Substitutions in a nanobody directed at the RelE toxin

The target was the RelE toxin of the RelE/RelB toxin-antitoxin system of Pseudidiomarina woesei.

Target sequence: MTFVETSLFTRQMNECSTDDELRMLQIELIANPEKGAVIPGAGGLRKVRMGIGNSGKSGGARVINYFAQPEYIYLLFVYLKSKKINLSAKEKSILTTLVAQLKGDMK

Starting nanobody (VHH), numbered sequentially along the chain: EVQLVESGGGLVQAGDSLRLSCTASGRTLRTGWPAWFRQAPGKEREFVSVIYWSSGSPDYADSVRGRFSISADSAKNTVYLQMNSLKPEDTAVYYCAVLSAPYTDDTDTKVPKVHWGQGTQVTVSS

Backbone model:
């Protein structure tokens, strides 16, 4: 299992969370790579909860990832639930385009 | 290259305790996030416990919280899993794993990898 943390994801992580919280999520994804909910119409993107401090997973952050079966998980986008409820249409479009490029590169 | 060696498994009775050890070589455990996983026959591998180096705080799967305790000895490059009040449901091969830290240089992309030990069998009879 290999994780790919994009530069955008790393920049967003620096604004909202710690390495320990991210690594706990990655450890959970090692056990269950399909954790979270599939985002409809987004080419296989998933939204998974990540706990922040004492807020727990339901109140913390949301991580947008793509499971490139069987060996890779791409970490693409992260936001605090307190600041954003869902991705905008523009954000979905950008991430969907990135996923299409990743699928093409893996071929 | 990280090499992980687990020890301390065995056959015990329900209610007993065991302590598992995981010793790393090739690089220190402090260059990654050490964790314990387990896999029962015919089941998928599941998370058991992790220790966070930056805070020193442990975390646990709900099924073992309050019974298992993770600790670390940086001088010995070893992480421990103390397993108390063992149940037959805890029967599994226990794996030490390390999610390796990415390099701290200014690359645009970080690619952490998982390293696994060989596993140690724990069997809890009723």
């Amino acid at each position: 299992m290999t994780f790919v943390e994009t530069s955008l994801f790393t920049r967003q992580m620096n604004e909202c969370s710690t390495d320990d919280e991210l690594r706990m999520l990655q450890i959970e994804l090692i056990a269950n790579p399909e954790k979270g909910a599939v985002i409809p119409g987004a080419g296989g993107l998933r939204k998974v909860r990540m706990g922040i401090g004492n807020s727990g997973k339901s109140g913390g952050a949301r991580v947008i990832n793509y499971f490139a079966q069987p060996e890779y998980i791409y970490l693409l986008f992260v936001y605090l639930k307190s600041k954003k409820i869902n991705l905008s249409a523009k954000e979905k479009s950008i991430l969907t385009t990135l996923v299409a490029q990743l699928k093409g590169d893996m071929k | 290259e990280v090499q992980l060696v687990e020890s301390g498994g065995g056959l015990v009775q329900a209610g007993d305790s065991l302590r598992l050890s995981c010793t790393a070589s090739g690089r220190t455990l402090r260059t990654g996030w050490p964790a314990w996983f387990r896999q029962a026959p015919g089941k998928e591998r599941e998370f058991v416990s992790v220790i966070y180096w930056s805070s020193g705080s442990p975390d646990y799967a709900d099924s073992v919280r309050g019974r298992f305790s993770i600790s670390a000895d940086s001088a010995k490059n070893t992480v421990y899993l103390q397993m108390n009040s063992l149940k037959p449901e805890d029967t599994a091969v226990y794996y030490c794993a390390v999610l390796s830290a990415p390099y701290t240089d200014d690359t645009d992309t970080k690619v952490p990898k998982v390293h696994w030990g060989q596993g140690t069998q724990v069997t809890v009879s009723s």

All structures and binding changes described here were predicted by computation, and none was observed experimentally.

Design 1. In short, W33F was predicted to give much weaker binding than the starting sequence. In CDR1 of the binder, W33 had packed against target R23, whereas the variant could not be placed on the target with confidence. The broad indole ring may have covered the arginine side chain better than a phenyl ring could.

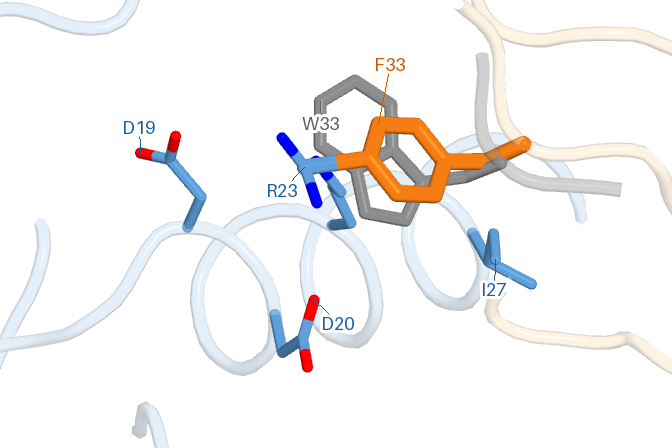
W33F near target D19, D20, R23 and I27, with the old side chain in gray, the new one in orange and target residues in blue. The close-ups each come from a single predicted structure, whose polar contacts are dashed; the description keeps to bonds found in a majority of the models.

Design 2. K110R, compared with the parent sequence, was predicted to reduce affinity sharply. K110 in CDR3 had packed on target E5 and shared a backbone hydrogen bond with it. No reliable complex emerged with arginine. Since the positive charge was retained, side-chain shape may have mattered at the edge of this target strand.

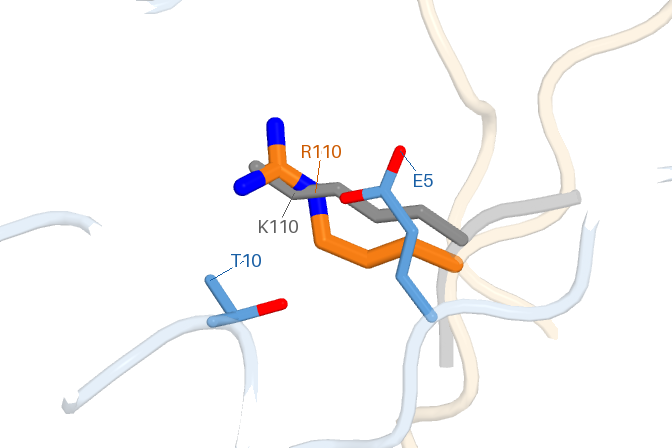
K110R with target E5 and T10.

Design 3. The substitution modeled here was V111A, and it appeared to impair binding severely. V111 in CDR3 had only grazed target T2 and F3, so its contacts did not explain the result, and the variant's placement was uncertain. Valine favors extended backbones and may have helped CDR3 lie along the target strand.

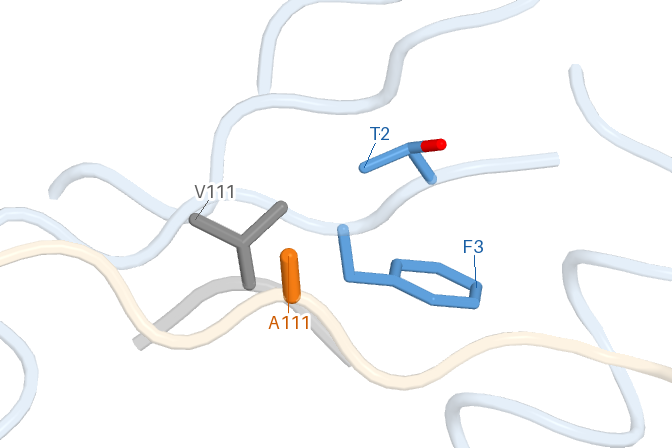
V111A with target T2 and F3.

Design 4. Introduced into the binder, Y52D+P102L+T109S was a major predicted setback for binding. Y52 in CDR2 had packed on target D20 and M24, while in CDR3, P102 had lightly touched target R23 and T109 had brushed target V4 and E5. No dependable pose was obtained. Replacing a ring with a negative charge beside D20 was plausibly unfavorable, but the three effects could not be separated.

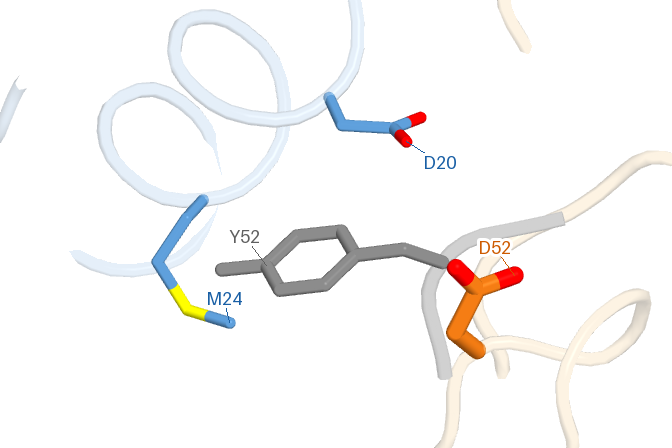
Y52D with target D20 and M24.

Design 5. The K110G variant was predicted to bind the target much more weakly. Its binding mode was unresolved. Glycine can still form backbone hydrogen bonds, but it removed the side chain that had lain against target E5 and added flexibility. Together with K110R, this suggested a preference for lysine itself.

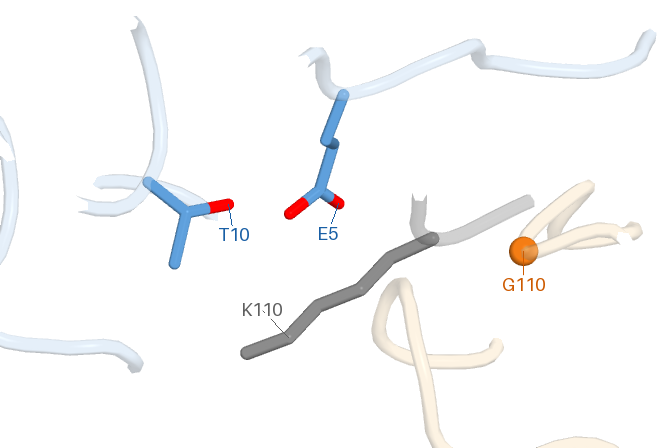
K110G, laid onto the earlier design's pose, with target E5 and T10.

Design 6. For S55A, the computed result was far poorer binding. S55 in CDR2 had formed a hydrogen bond to target D20, and the alanine variant had no trustworthy pose. A small polar side chain may have suited the surroundings of this carboxylate, although the result did not show that the hydrogen bond itself was required.

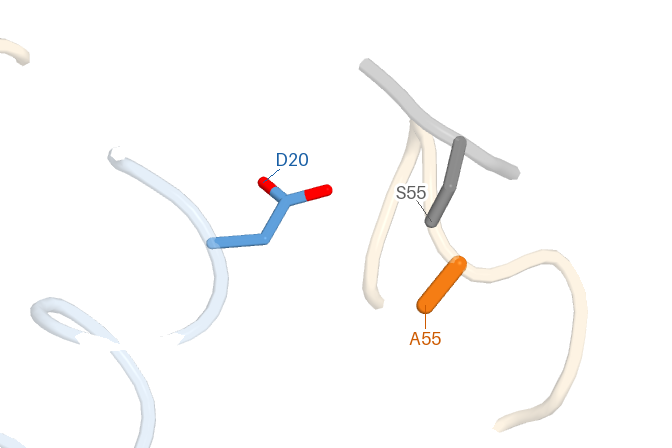
S55A with target D20.

Design 7. Relative to the parent sequence, V50M was expected to lower affinity greatly. V50 in CDR2 had packed on I27 of the target helix, and the model could not settle on a complex with methionine. The longer side chain, though still hydrophobic, may have crowded a site suited to a compact one.

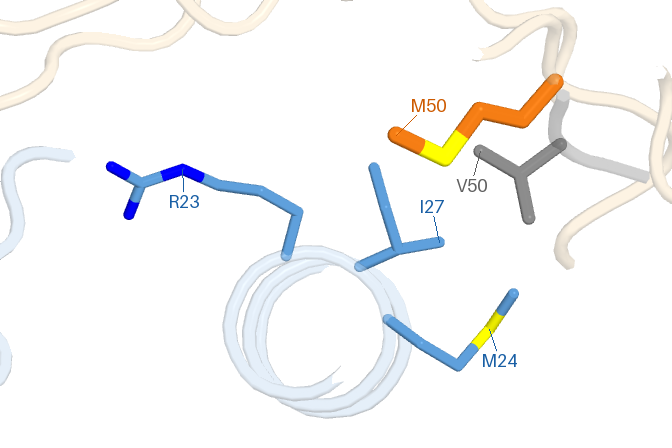
V50M with target R23, M24 and I27.

Design 8. P112G was modeled next and appeared to enhance binding. P112 in CDR3 had packed on target F3 and E5 and made a backbone hydrogen bond with F3. Glycine kept only the hydrogen bond, but binder V114 gained packing on F3. Removing the constraint of the proline ring may have let CDR3 fit the target strand better. This design became the parent sequence.

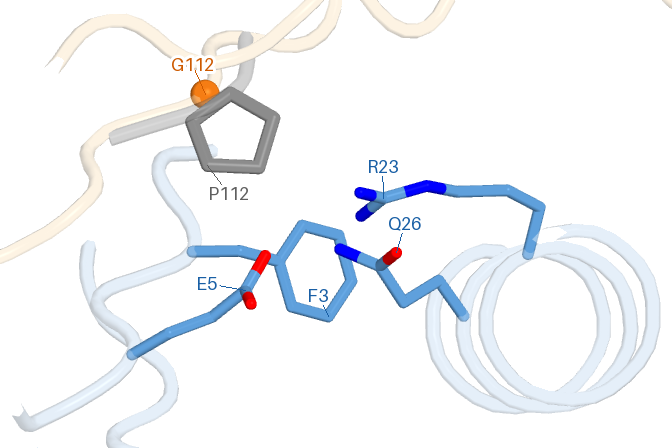
P112G with target F3, E5, R23 and Q26.

Design 9. In this binder, L99N+K113V+V114L was computed to be a large setback for binding. All three positions lay in CDR3. L99 had packed on target F3 and Q26, K113 had skimmed target M1 and T2, and V114 had packed on target M1, F3 and I30 while forming a backbone hydrogen bond with M1. The variant yielded no convincing complex. Disturbed hydrophobic packing around F3 was a possible cause, but no single substitution could be blamed.

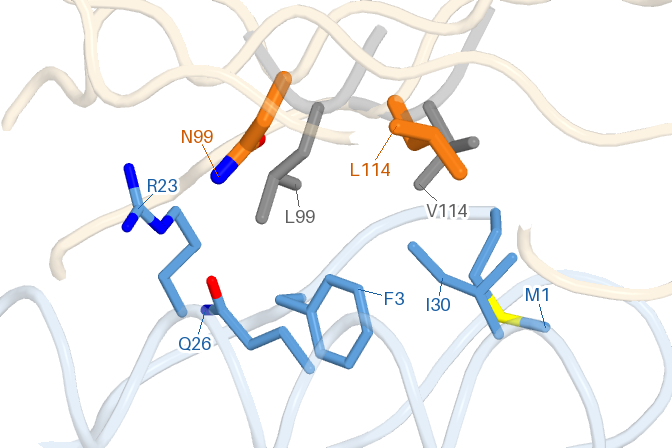
V114L and L99N with target M1, F3, R23, Q26 and I30.

Design 10. The A35L+V50I+V114F variant bound the target less well in the model. L35 in CDR1 packed on target I27, which alanine had hardly reached, and I50 kept the contact with I27. F114 retained the backbone bond to target M1 and the packing on I30 but no longer packed on M1 or F3. Binder F37 lost its packing on target A31, as did binder P102 on target R23. Three larger side chains together may have overfilled the interface.

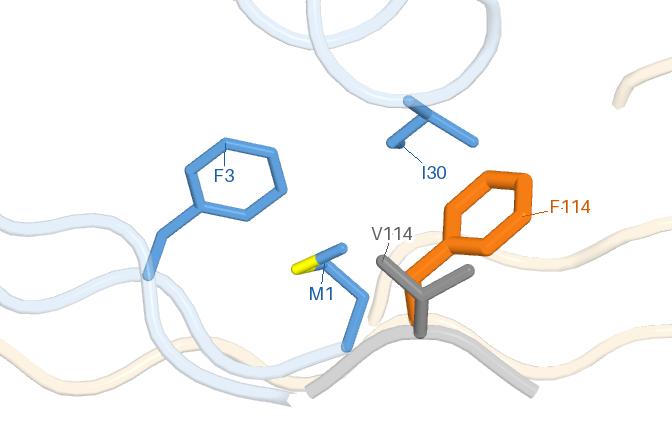
V114F with target M1, F3 and I30.

Design 11. In brief, Y52F+D59S+L99N was expected to weaken binding. F52 added target R23 and I27 to the tyrosine's contacts with D20 and M24, and position 59 in CDR2 stayed in marginal contact with target M24. N99 lost the leucine's packing on target F3 and only brushed Q26. Binder W33 gained target I27 and I30, while binder P102 stopped packing on R23. The loss of a nonpolar side chain beside F3 may have outweighed the new contacts, but it was not tested alone.

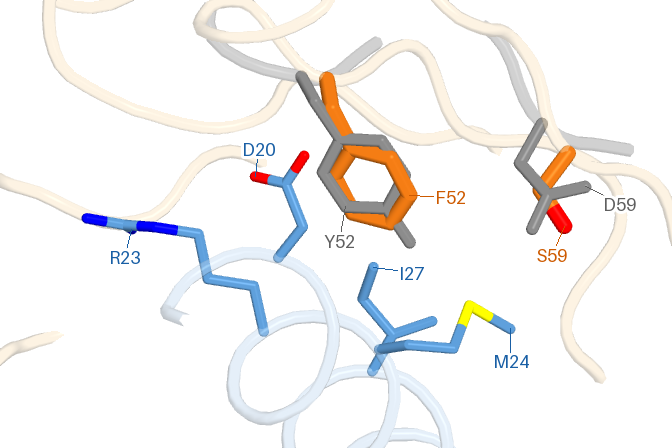
Y52F and D59S with target D20, R23, M24 and I27.

Design 12. Y52F alone, compared with the parent sequence, was predicted to enhance affinity. Phenylalanine preserved the packing on target D20 and M24 and extended it to R23. The tyrosine had made no hydrogen bond to the target, so dropping its hydroxyl may have let the ring sit more closely against the helix. The decline in design 11 therefore pointed to D59S, L99N or the combination. Y52F was carried forward with P112G.

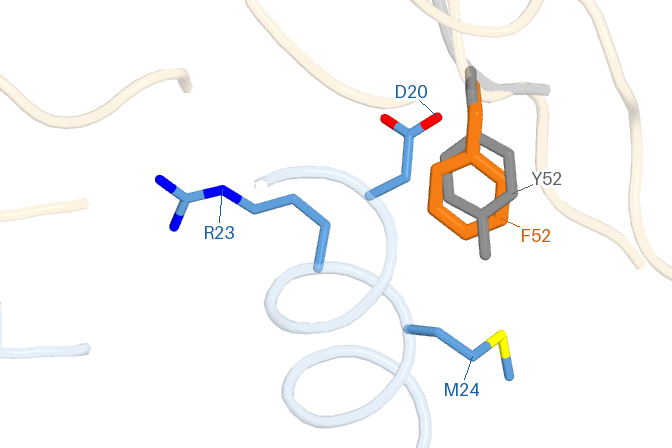
Y52F with target D20, R23 and M24.

Design 13. W33F was modeled again, now on the updated parent sequence, and appeared to impair binding. F33 still packed on target R23, but binder D59 lost the packing on target M24 that it had in this parent. The penalty was smaller than in design 1, yet both results suggested that the larger ring was the better partner for R23.

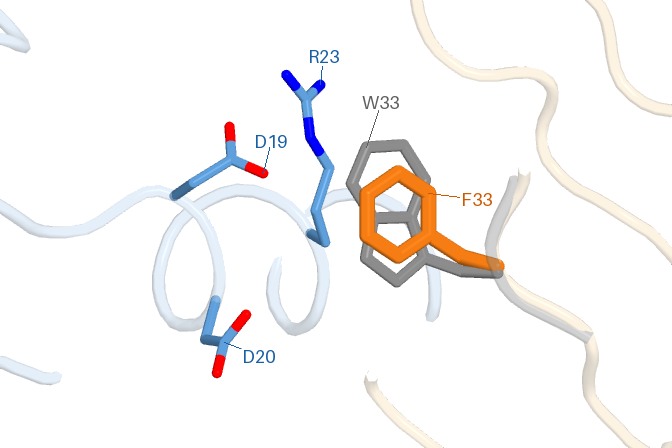
W33F with target D19, D20 and R23.

Design 14. Introduced into CDR2, S54K was a neutral change for predicted binding. S54 had formed a hydrogen bond to target D20, whereas lysine made no persistent contact with the target, despite the nearby negative charge. That hydrogen bond thus seemed dispensable. The parent sequence kept its serine.

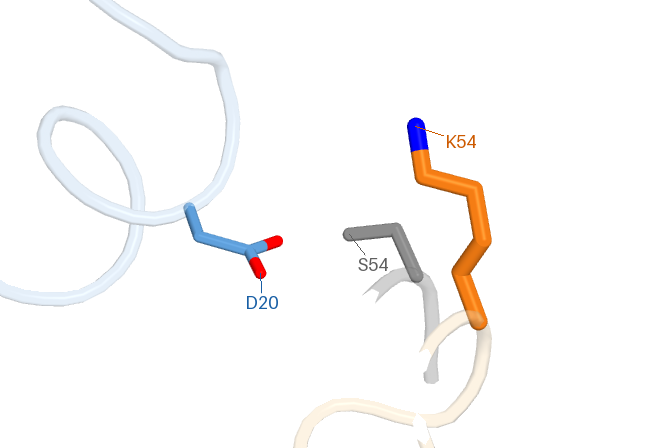
S54K with target D20.

Design 15. The S55L+T109G+V114I variant was expected to bind the target far less well. L55 packed on target D20 instead of hydrogen bonding to it. G109 only grazed target E5, where threonine had also brushed V4 and T6. I114 kept the backbone bond to target M1 and the packing on M1 and I30 but lost F3. Binder L99 gained target R23, and binder K110 gained target T10. A nonpolar group against D20 would fit the S55A result, although any of the three substitutions may have contributed.

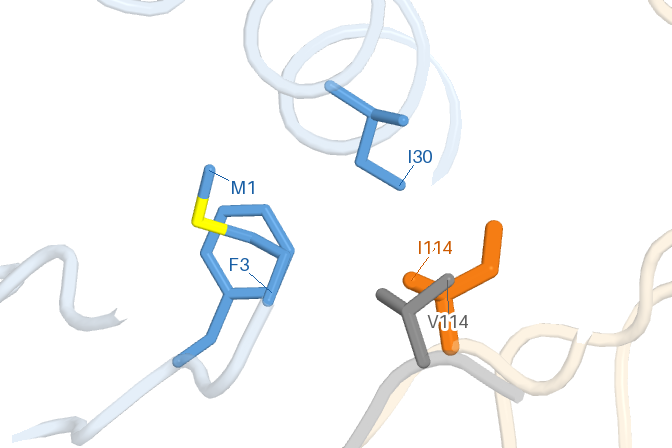
V114I with target M1, F3 and I30.

Design 16. For L99Y, the predicted outcome was weaker binding. Tyrosine kept the packing on target F3 and Q26 and added both packing on R23 and a hydrogen bond to Q26. However, binder F37 no longer packed on target A31, nor binder D59 on target M24. The bulkier ring may have gained local contacts at the expense of the fit along the rest of the helix.

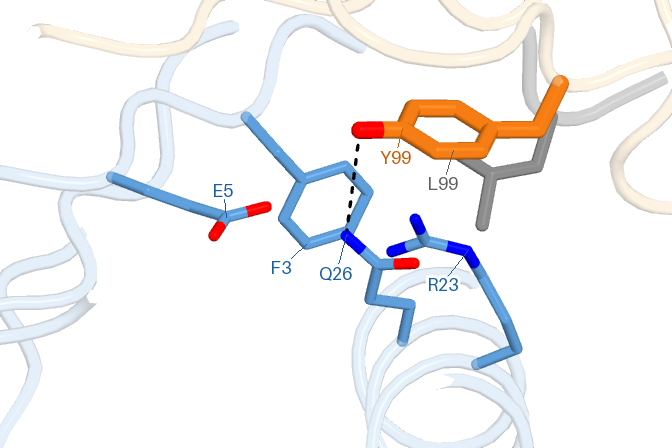
L99Y with target F3, E5, R23 and Q26.

Design 17. Against the parent sequence, P102V was predicted to reduce affinity markedly. P102 had packed on target R23, but valine had no lasting target contact. Packing was also lost between binder F37 and target A31, binder D59 and target M24, and binder V114 and target F3. Such scattered losses suggested that this proline shaped CDR3, a role that probably mattered more than its own contact.

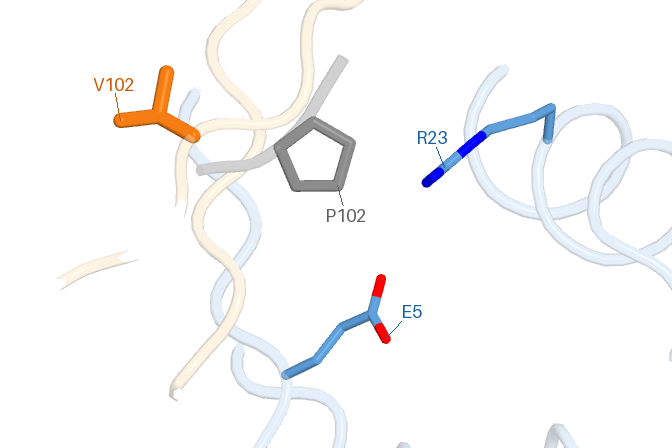
P102V with target E5 and R23.

Design 18. When S55T was modeled, it appeared to leave binding essentially unaffected. Threonine made only slight contact with target D20 and lacked the serine's hydrogen bond. Given the result with alanine, a small hydroxyl-bearing residue seemed to matter more than that particular bond. The parent sequence was retained.

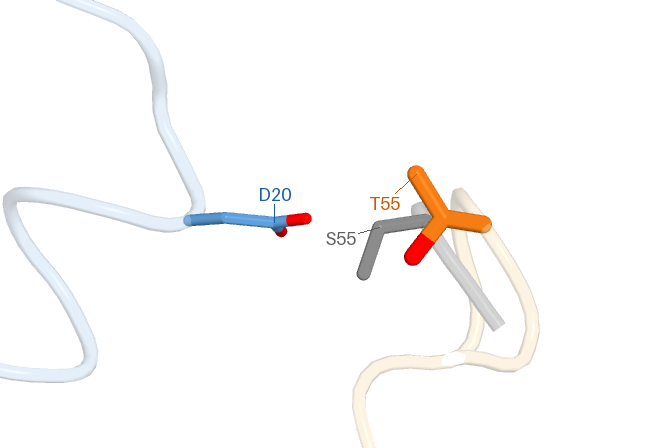
S55T with target D20.

Design 19. Introduced together, W53K+T109H+G112Y was a predicted improvement for binding. K53 in CDR2 lightly touched target D20, where tryptophan had made no stable target contact, and may have offered favorable charge. H109 packed on target V4 and T6, which threonine had only brushed. Y112 kept the backbone bond to target F3, packed on F3, E5 and R23, and formed hydrogen bonds to E5 and R23, linking the target's strand and helix. These gains apparently outweighed the lost packing of binder D59 on target M24 and binder P102 on target R23, but none of the three substitutions was tested alone. All were kept.

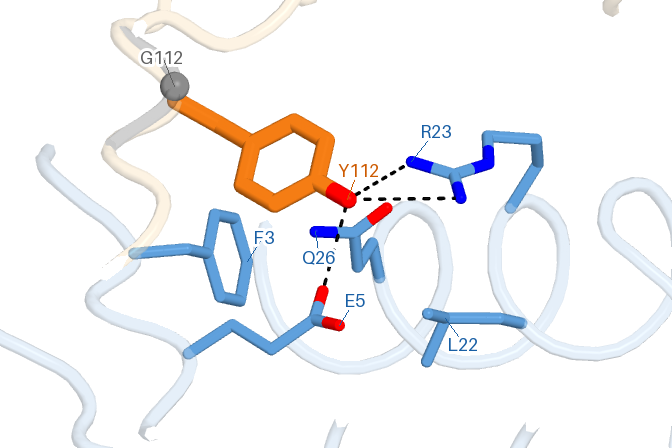
G112Y with target F3, E5, L22, R23 and Q26.

Design 19 was the best overall. It differed from the starting sequence by Y52F+W53K+T109H+P112Y and was predicted to bind far better, with a confidently modeled interface.

Final sequence: EVQLVESGGGLVQAGDSLRLSCTASGRTLRTGWPAWFRQAPGKEREFVSVIFKSSGSPDYADSVRGRFSISADSAKNTVYLQMNSLKPEDTAVYYCAVLSAPYTDDTDHKVYKVHWGQGTQVTVSS

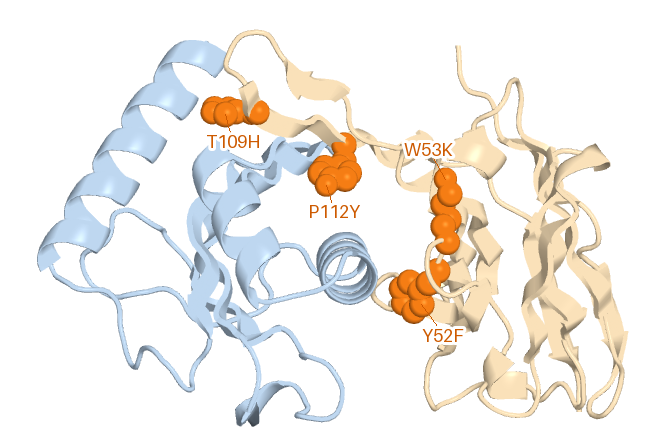
The whole final complex, with the target in pale blue, the binder in pale orange and side chains that differ from the start as orange spheres.

The predictions favored a binder that engaged both the target's N-terminal strand and the helix spanning D20 to A31. Along the strand, binder positions 110, 112 and 114 formed backbone hydrogen bonds with target E5, F3 and M1, respectively. Lysine was preferred at 110 and valine at 111. Position 112 did better with glycine than with proline, and the best design had tyrosine there, together with H109 and K53. V114 packed on target M1, F3 and I30, and larger residues there, tested only in combinations, always accompanied weaker predicted binding.

On the helix, the predictions favored tryptophan at binder position 33 against target R23, phenylalanine at 52 against D20, R23 and M24, compact valine at 50 against I27, and leucine at 99 against F3 and Q26. Framework residues F37, F47 and W116, which were never varied, covered target M24, I27, I30 and A31. Beside target D20, position 55 suited serine or threonine, while position 54 tolerated lysine. The model disfavored a nonpolar residue at 55, a smaller ring at 33, added bulk at 50 or 99, and replacement of K110, V111 or P102, even where the substitution created new local contacts.